Client: My target is a Deinococcus peptidase S24/S26A/S26B/S26C domain-containing protein, possibly just one domain: MGADATPIYLLRDVAKAERQPDAYAFVAPNPRVQAPPQSLAVFADSNEMTSDQQRSIHEDDIVFLDLADTAADRPNNIYAVEHQGRVHLRRLTPLPSGLAFTADNPTFALNFIPADQARVLGRAYRIVSDQSPTPSTRLSN

My starting binder is a nanobody: QVQLQESGGGLVQAGGSLRLSCAASGSTSGIIIMGWYRQAPGKQREFVAISMNGDTNDAGSVKGRFTISRDNAKNTVYLQMNSLEPEDTAVYYCNVVRKRTFYWGQGTQVTVSA

Folding the sequences together gives this model.
Amino acid sequence: MGADATPIYLLRDVAKAERQPDAYAFVAPNPRVQAPPQSLAVFADSNEMTSDQQRSIHEDDIVFLDLADTAADRPNNIYAVEHQGRVHLRRLTPLPSGLAFTADNPTFALNFIPADQARVLGRAYRIVSDQSPTPSTRLSN
Amino acid sequence: QVQLQESGGGLVQAGGSLRLSCAASGSTSGIIIMGWYRQAPGKQREFVAISMNGDTNDAGSVKGRFTISRDNAKNTVYLQMNSLEPEDTAVYYCNVVRKRTFYWGQGTQVTVSA
Repeated sequence: MGADATPIYLLRDVAKAERQPDAYAFVAPNPRVQAPPQSLAVFADSNEMTSDQQRSIHEDDIVFLDLADTAADRPNNIYAVEHQGRVHLRRLTPLPSGLAFTADNPTFALNFIPADQARVLGRAYRIVSDQSPTPSTRLSN
Repeated sequence: QVQLQESGGGLVQAGGSLRLSCAASGSTSGIIIMGWYRQAPGKQREFVAISMNGDTNDAGSVKGRFTISRDNAKNTVYLQMNSLEPEDTAVYYCNVVRKRTFYWGQGTQVTVSA
């Protein structure tokens, strides 16, 4: 394979010690955004991060993760995190009680995860969606 | 629930060109990725080119010779293959990703003679 294809996984499988793509083809990242060396992509499996803002993540969107970036030291960035046996996409948010992984969807506003109770799997750096706004929404600090 | 119709394959001499087309029909809302793969005799299927929401990526082995393009109004993806070599001989498959489901075309044969 001569291309820098990025494999796509189900979100729940990212936390597994041995990851294999379930029946999904490898997907190359956007050539305008250099992929980090330890990249993979996941399908979003919920609307927890769906909002009416530009950085909304809808169910079935493809989210690219940098698996080397696990320090969780960039507030307002989105991370894949494992908590109580489930994997979530969440925003690192400073709250009065400390840093927490929060959902962008207001329906889930009270379902935050204190940062010290989650295992950080990687940072989201790109979302690919067929939804508004523009498909090449870039994630940044 | 997505149906794929591939066309444009055939026999061509080395150095020649072909244009593959793949039209998606049926439940086509939510198609994020359309792309091309190929499988040569005795080899595993390999990635050729992918179009993802207006951006493209192509395999290094075909870089500069093949161009993927996409007409979203027609849900159709194209592969322009130039400077064809005998090593490009393979069955070319269209691939579409919609709502976490992968759809594959039936394949179209491309044969490049010396």

Where do they meet?

Consultant: On target strands bearing the hydrophobic Val27, Phe43, Ile62, Phe64 and Val128, with the target's acidic Asp45, Glu59 and Asp60 and basic Arg126 alongside. Numbering runs sequentially along each chain, without an antibody scheme. Every structure and outcome here is predicted, not measured.

Client: Would you expect leucine in place of the binder's Phe102 to destabilise the complex?

Consultant: Yes, it is likely destabilised. This CDR3 ring rests against target Tyr24, Ala25 and Phe43. Leucine may cover less of that surface, but the mutant has no reliable pose. The starting design remains the parent, the best so far.

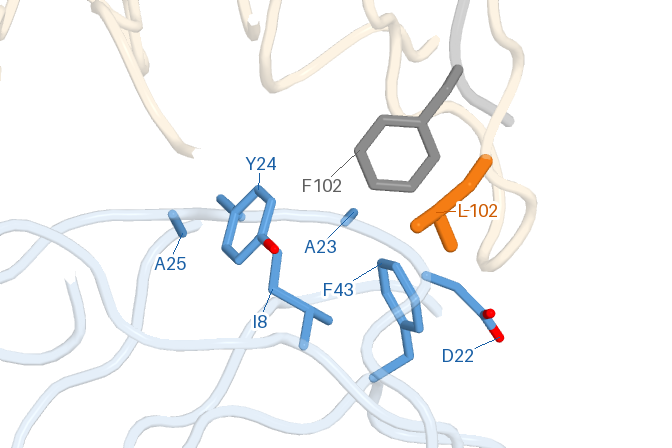
Leucine in place of Phe102, old side chain gray and new orange, with target residues including Tyr24, Ala25 and Phe43 in blue. The close-ups each come from a single predicted structure, whose polar contacts are dashed; the discussion ignores those that don't recur across predictions.

Client: Does tryptophan in place of Ile33 make it bind better?

Consultant: No, it is predicted to bind worse. In CDR1, Ile33 nestles against target Val27 and Ile62. The mutant cannot be placed confidently; tryptophan may be too bulky there.

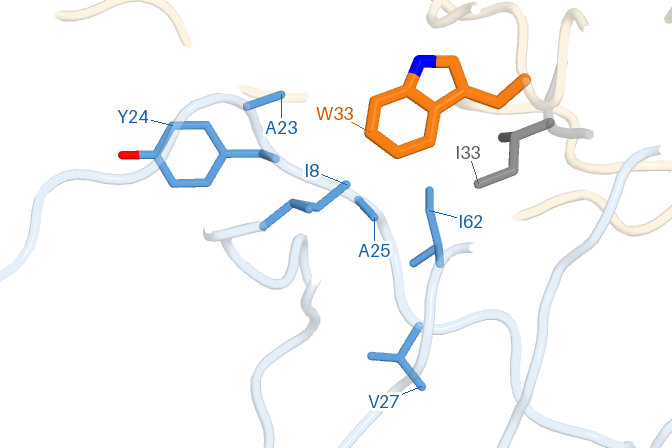
Tryptophan in place of Ile33, with target Val27 and Ile62.

Client: How do tyrosines in place of Val97 and Phe102 look?

Consultant: Very poor; predicted binding deteriorates sharply. Both CDR3 residues touch target Phe43 in the parent. The larger, more polar tyrosines might crowd it, though their positions are uncertain.

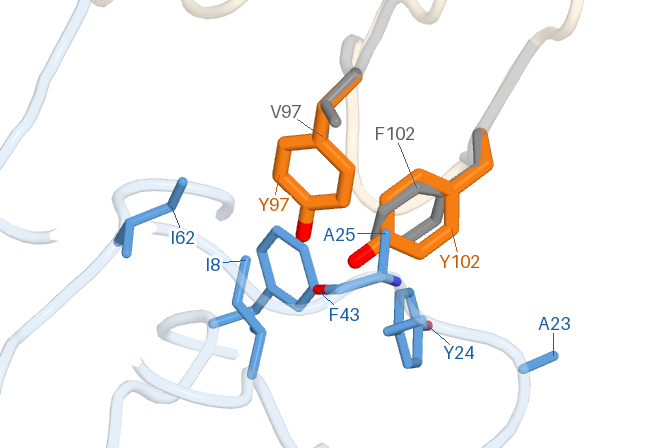
Tyrosines in place of Val97 and Phe102, overlaid on the parent's pose, with target Tyr24 and Phe43.

Client: What is the impact of aspartate in place of Met52 with arginine in place of Val97?

Consultant: Computed binding strength decreases greatly, with no dependable pose. Met52 in CDR2 meets target Phe64 and Val128, while Val97 meets target Phe43. Burying charge on either hydrophobic patch is probably costly.

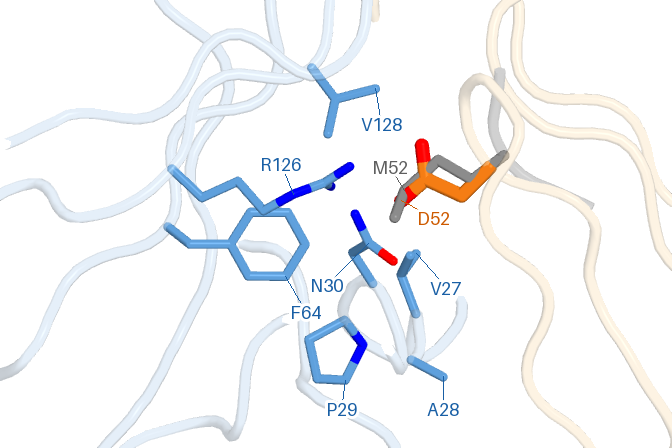
Aspartate in place of Met52, overlaid on the parent's pose, with target Phe64 and Val128.

Client: Before I order arginine in place of Ile50, does it hurt binding?

Consultant: Yes, predicted binding suffers. Ile50 in CDR2 lies against target Val27, where a long, charged side chain presumably fits badly. The mutant's own contacts are unclear.

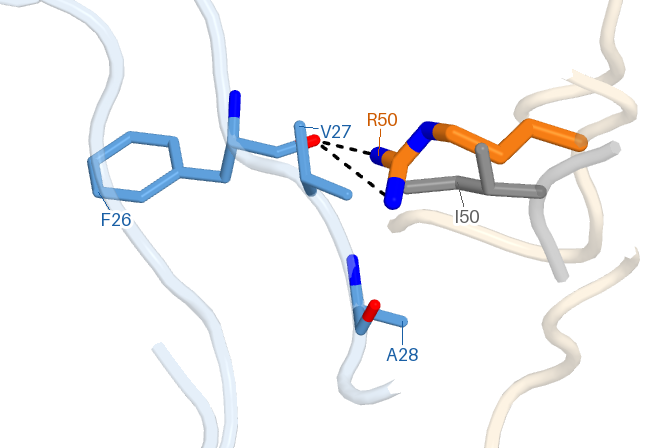
Arginine in place of Ile50, with target Phe26, Val27 and Ala28.

Client: With serine in place of Asn57 and glutamate in place of Lys99, is the complex more or less stable?

Consultant: Likely less stable, with no settled pose. Asn57 in CDR2 touches target Ala28, and Lys99 in CDR3 touches target Asp60. Those contacts alone cannot tell us which edit matters.

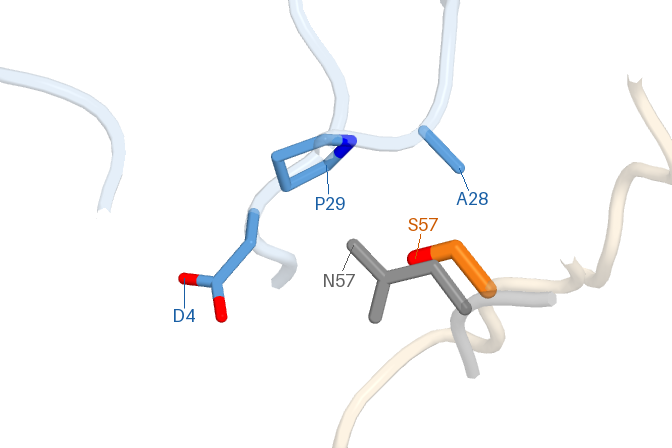
Serine in place of Asn57, with target Asp4, Ala28 and Pro29.

Client: Would glutamate in place of Ile32 with tyrosine in place of Phe102 destabilise the complex?

Consultant: Yes, severely, the prediction says. Ile32 in CDR1 leans on target Ile62, an unlikely partner for a carboxylate, and tyrosine adds a hydroxyl to the ring by target Tyr24 and Phe43. No trustworthy pose emerges, and either edit could be responsible.

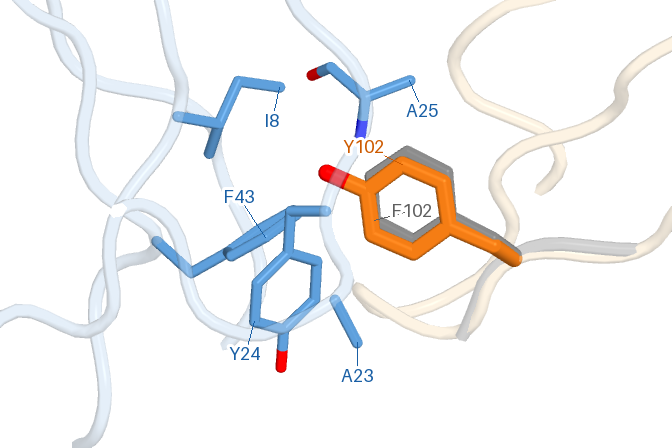
Tyrosine in place of Phe102, overlaid on the parent's pose, with target Tyr24 and Phe43.

Client: Does serine in place of Asp55 improve binding?

Consultant: No, modelled binding stays about the same, so the parent stands. Asp55 in CDR2 hydrogen-bonds to target Asn30 and forms a salt bridge with Arg126. Serine instead touches target Phe26 and Pro29, perhaps compensating, while binder Asn53 loses its hydrogen bond to the target's Ser129 backbone.

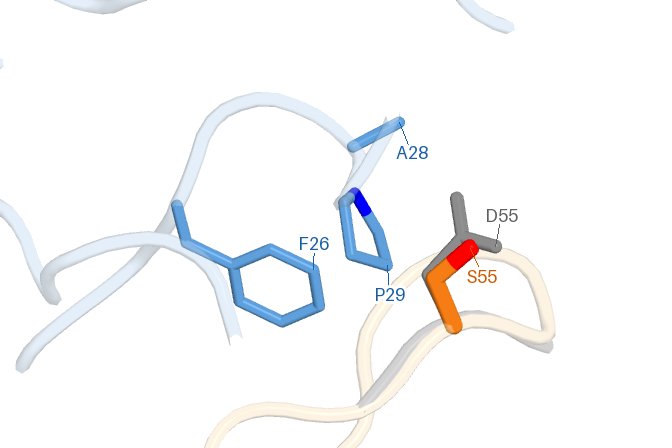
Serine in place of Asp55, the parent overlaid on the new pose, with target Phe26 and Pro29.

Client: How does valine in place of Ile50 with leucine in place of Phe102 look?

Consultant: Promising: predicted binding improves, and this becomes the parent. Val50 keeps target Val27 and adds Ala28, while Leu102 retains only target Tyr24. Since leucine alone fares worse, valine seems to make the difference, perhaps by letting CDR2 settle closer.

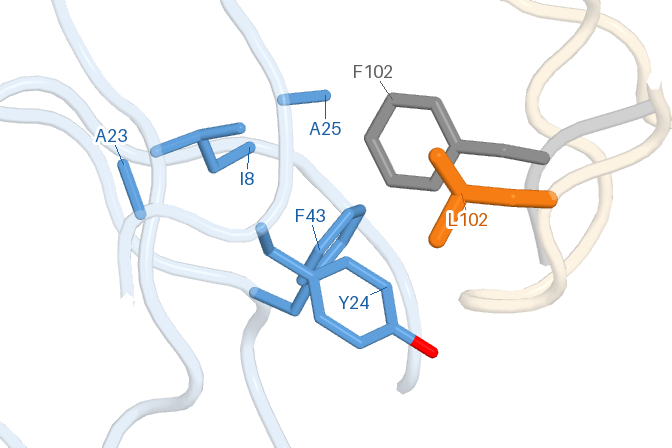
Leucine in place of Phe102, with target Tyr24, Ala25 and Phe43.

Client: What is the impact of glutamate in place of Arg100 with tyrosine in place of Leu102?

Consultant: Expected binding strength drops steeply, leaving no credible pose. Arg100 in CDR3 forms salt bridges with target Glu59 and Asp60, which would probably repel glutamate. Tyrosine may also disturb the contact with target Tyr24.

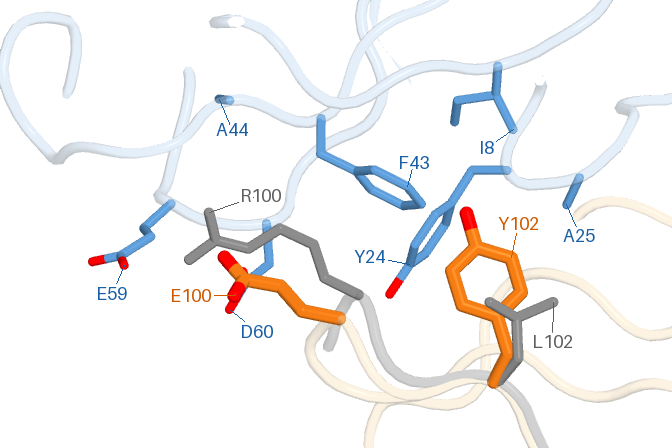
Glutamate in place of Arg100 and tyrosine in place of Leu102, overlaid on the parent's pose, with target Tyr24, Glu59 and Asp60.

Client: Before I order tyrosine in place of Asp55 with valine in place of Arg100, do they hurt?

Consultant: Yes, predicted binding suffers badly. Both edits remove charges, paired respectively with target Arg126 and with target Glu59 and Asp60. The mutant's placement is uncertain, but valine probably also lacks arginine's reach across target Phe43.

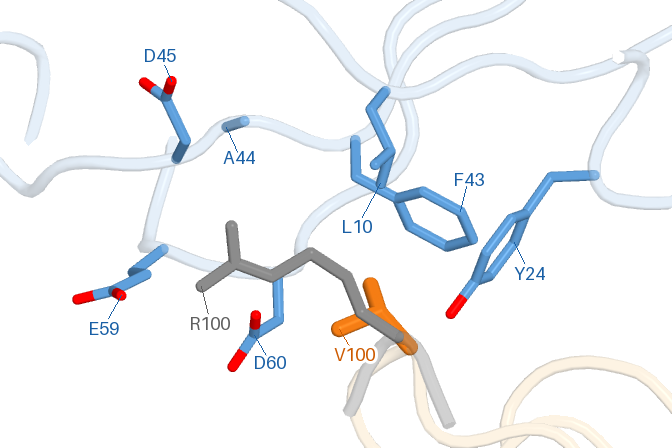
Valine in place of Arg100, overlaid on the parent's pose, with target Phe43, Glu59 and Asp60.

Client: With methionine in place of Ile32 and tryptophan in place of Arg100, is the complex more or less stable?

Consultant: Likely far less stable, with no clear arrangement. This parent's Ile32 touches target Ile62, Ser129 and Asp130. Methionine may fit there differently, and tryptophan offers bulk without arginine's salt bridges.

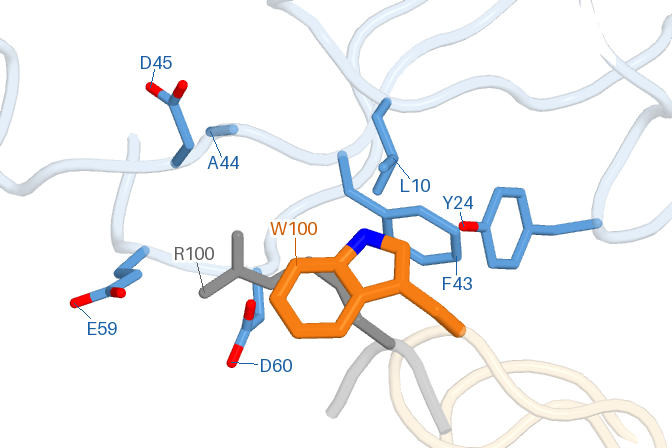
Tryptophan in place of Arg100, with target Phe43, Glu59 and Asp60.

Client: Would lysine in place of Met52 with valine in place of Asp58 destabilise the complex?

Consultant: Yes, it is likely much destabilised. Asp58 in CDR2 makes no consistent target contact, whereas Met52 lies on target Val27, Phe64 and Val128. I suspect charge on that patch, though the pose is unresolved and valine could contribute.

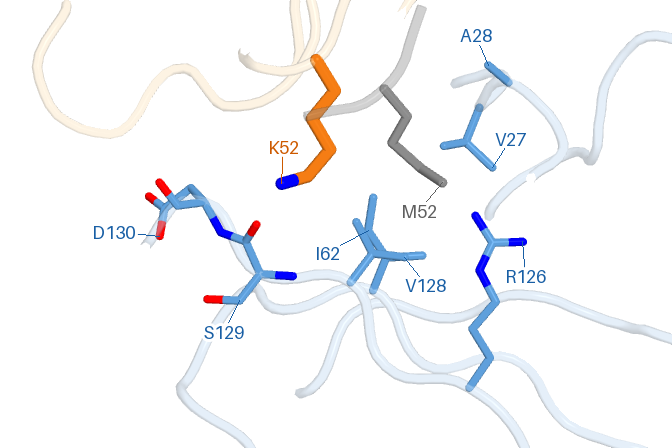
Lysine in place of Met52, with target Val27, Arg126 and Val128.

Client: Does glutamine in place of Asn53 with serine in place of Asn57 make it bind better?

Consultant: Yes, predicted binding goes up greatly, and both CDR2 edits carry forward. Asn53 grazes target Val128, Ser129 and Asp130; glutamine grazes only Val128. Asn57 has no lasting contact by now, but Ser57 makes a backbone-to-backbone hydrogen bond with target Pro29.

Binder Val50 gains target Phe26, binder Met52 trades target Phe64 for Ala28, and binder Asp55 trades its bridge to target Arg126 for a backbone hydrogen bond with Asn30. The loop apparently resettles, with neither edit earning sole credit.

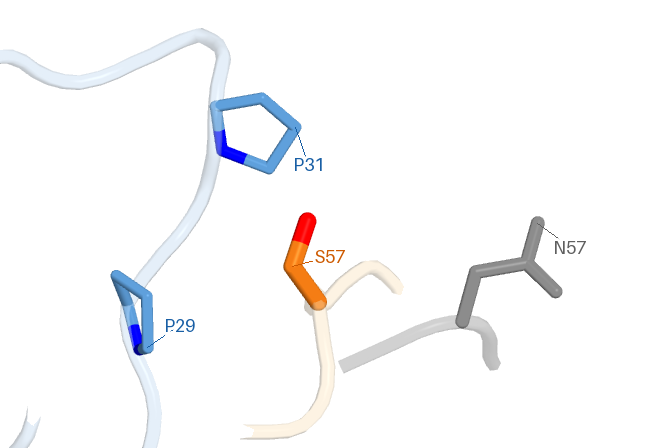
Serine in place of Asn57, the old binder overlaid on the new pose, with target Pro29 and Pro31.

Client: How does phenylalanine in place of Met52 look?

Consultant: Promising: modelled binding improves, making this the parent. The ring keeps target Val27, Ala28 and Val128 and adds Ile62 and Phe64, probably filling that hydrophobic patch better. The pose shifts: binder Asp55 regains target Arg126, losing its backbone bond to Asn30 and a salt bridge with target Arg32. Binder Ser57 exchanges target Pro29 for hydrogen bonds to the Ala3 and Ala5 backbone.

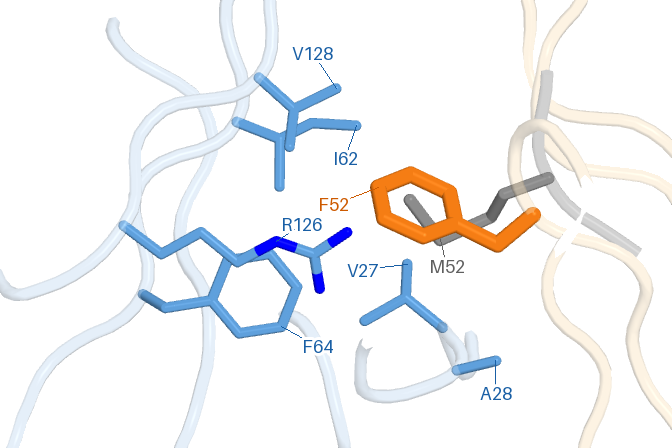
Phenylalanine in place of Met52, with target Val27, Ile62, Phe64 and Val128.

Client: What is the impact of tyrosine in place of Arg100?

Consultant: Computed binding strength decreases greatly. Tyrosine preserves the packing against target Leu10 and Phe43 and the backbone hydrogen bond to Tyr24, and even hydrogen-bonds to Glu59. But the salt bridges to target Glu59 and Asp60 vanish, as does binder Asp55's to target Arg126. With so much else retained, the missing positive charge is the likeliest cause.

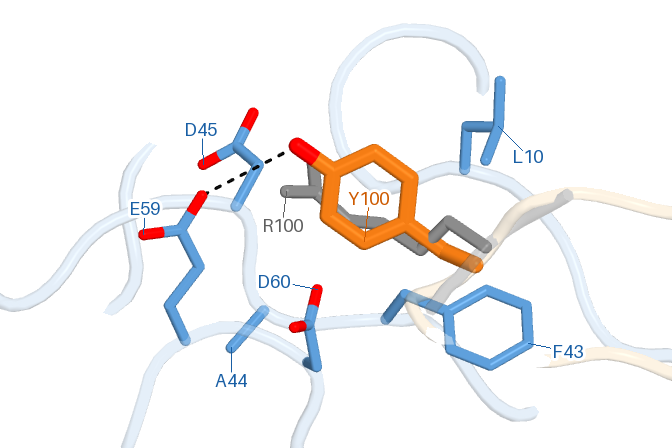
Tyrosine in place of Arg100, with target Leu10, Phe43, Glu59 and Asp60.

Client: Before I order glutamates in place of Gly54 and Lys99, do they hurt?

Consultant: No, they are predicted to be essentially neutral, and the parent stays. Position 54 in CDR2 has no regular target contact either way, and Glu99 only brushes target Asp60, where lysine rests. Binder Leu102 gains a backbone hydrogen bond to target Tyr24, while binder Asp55 loses target Arg126.

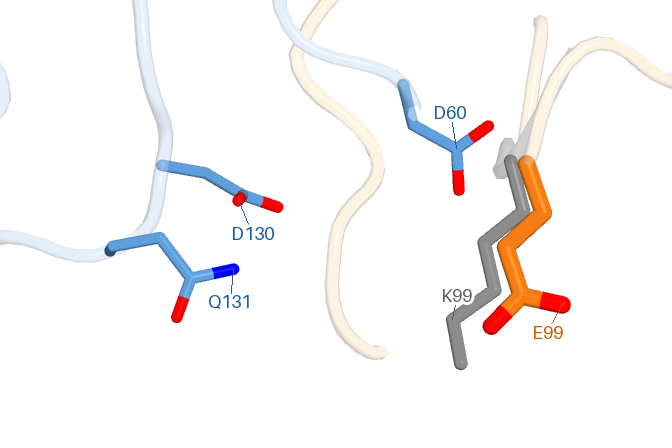
Glutamate in place of Lys99, with target Asp60, Asp130 and Gln131.

Client: With only glutamate in place of Gly54, is the complex more or less stable?

Consultant: Likely about equally stable, so the edit is not kept. Unlike glycine, Glu54 here hydrogen-bonds to target Asn30 and Thr137, touches Val128 and bridges to Arg126. However, binder Asp55 loses that same arginine and binder Ser57 its bond to target Ala3, so gains and losses may cancel.

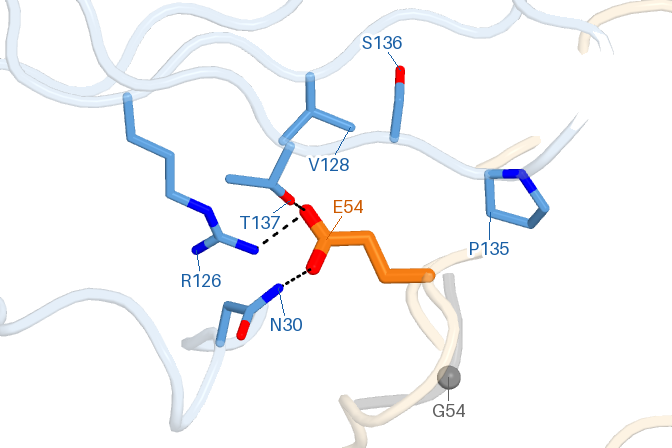
Glutamate in place of Gly54, with target Asn30, Arg126, Val128 and Thr137.

Client: Which design is best overall?

Consultant: This one, predicted to bind far better than the start: QVQLQESGGGLVQAGGSLRLSCAASGSTSGIIIMGWYRQAPGKQREFVAVSFQGDTSDAGSVKGRFTISRDNAKNTVYLQMNSLEPEDTAVYYCNVVRKRTLYWGQGTQVTVSA

It carries valine in place of Ile50, phenylalanine in place of Met52, glutamine in place of Asn53, serine in place of Asn57 and leucine in place of Phe102. Its interface is modelled confidently.

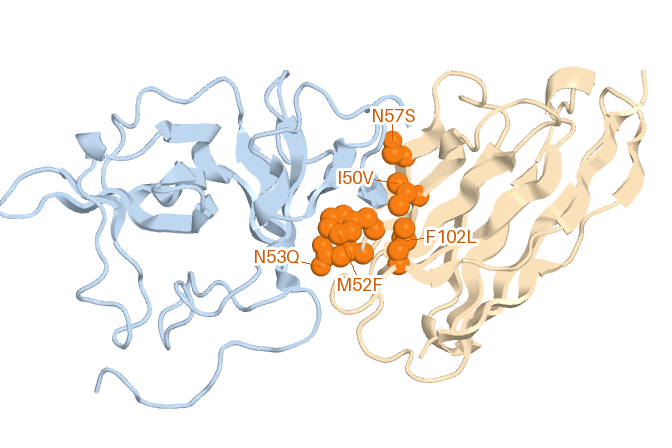
The whole final complex, target pale blue and binder pale orange, with side chains that differ from the start as orange spheres.

Client: So what does this target want from a binder?

Consultant: The predictions favor arginine at binder position 100, facing target Glu59 and Asp60, and a hydrophobic ring at 52, spanning target Val27, Ile62, Phe64 and Val128. They favor compact valine at 50 together with leucine at 102, and serine at 57, beside the target's backbone, together with glutamine at 53. The binder's Ile32, Ile33 and Val97 and its framework Tyr37 and Phe47 supply further hydrophobic contact.

They disfavor replacing Arg100, putting tryptophan at 33 or putting arginine at 50. Mutants with charge at 32, 52 or 97, or tyrosine at 97 or 102, also fare badly, though those edits appear only in pairs. Positions 54, 55 and 99 seem more tolerant, depending on accompanying edits, and extra polar contacts near target Arg126 bring no predicted gain when existing ones are lost.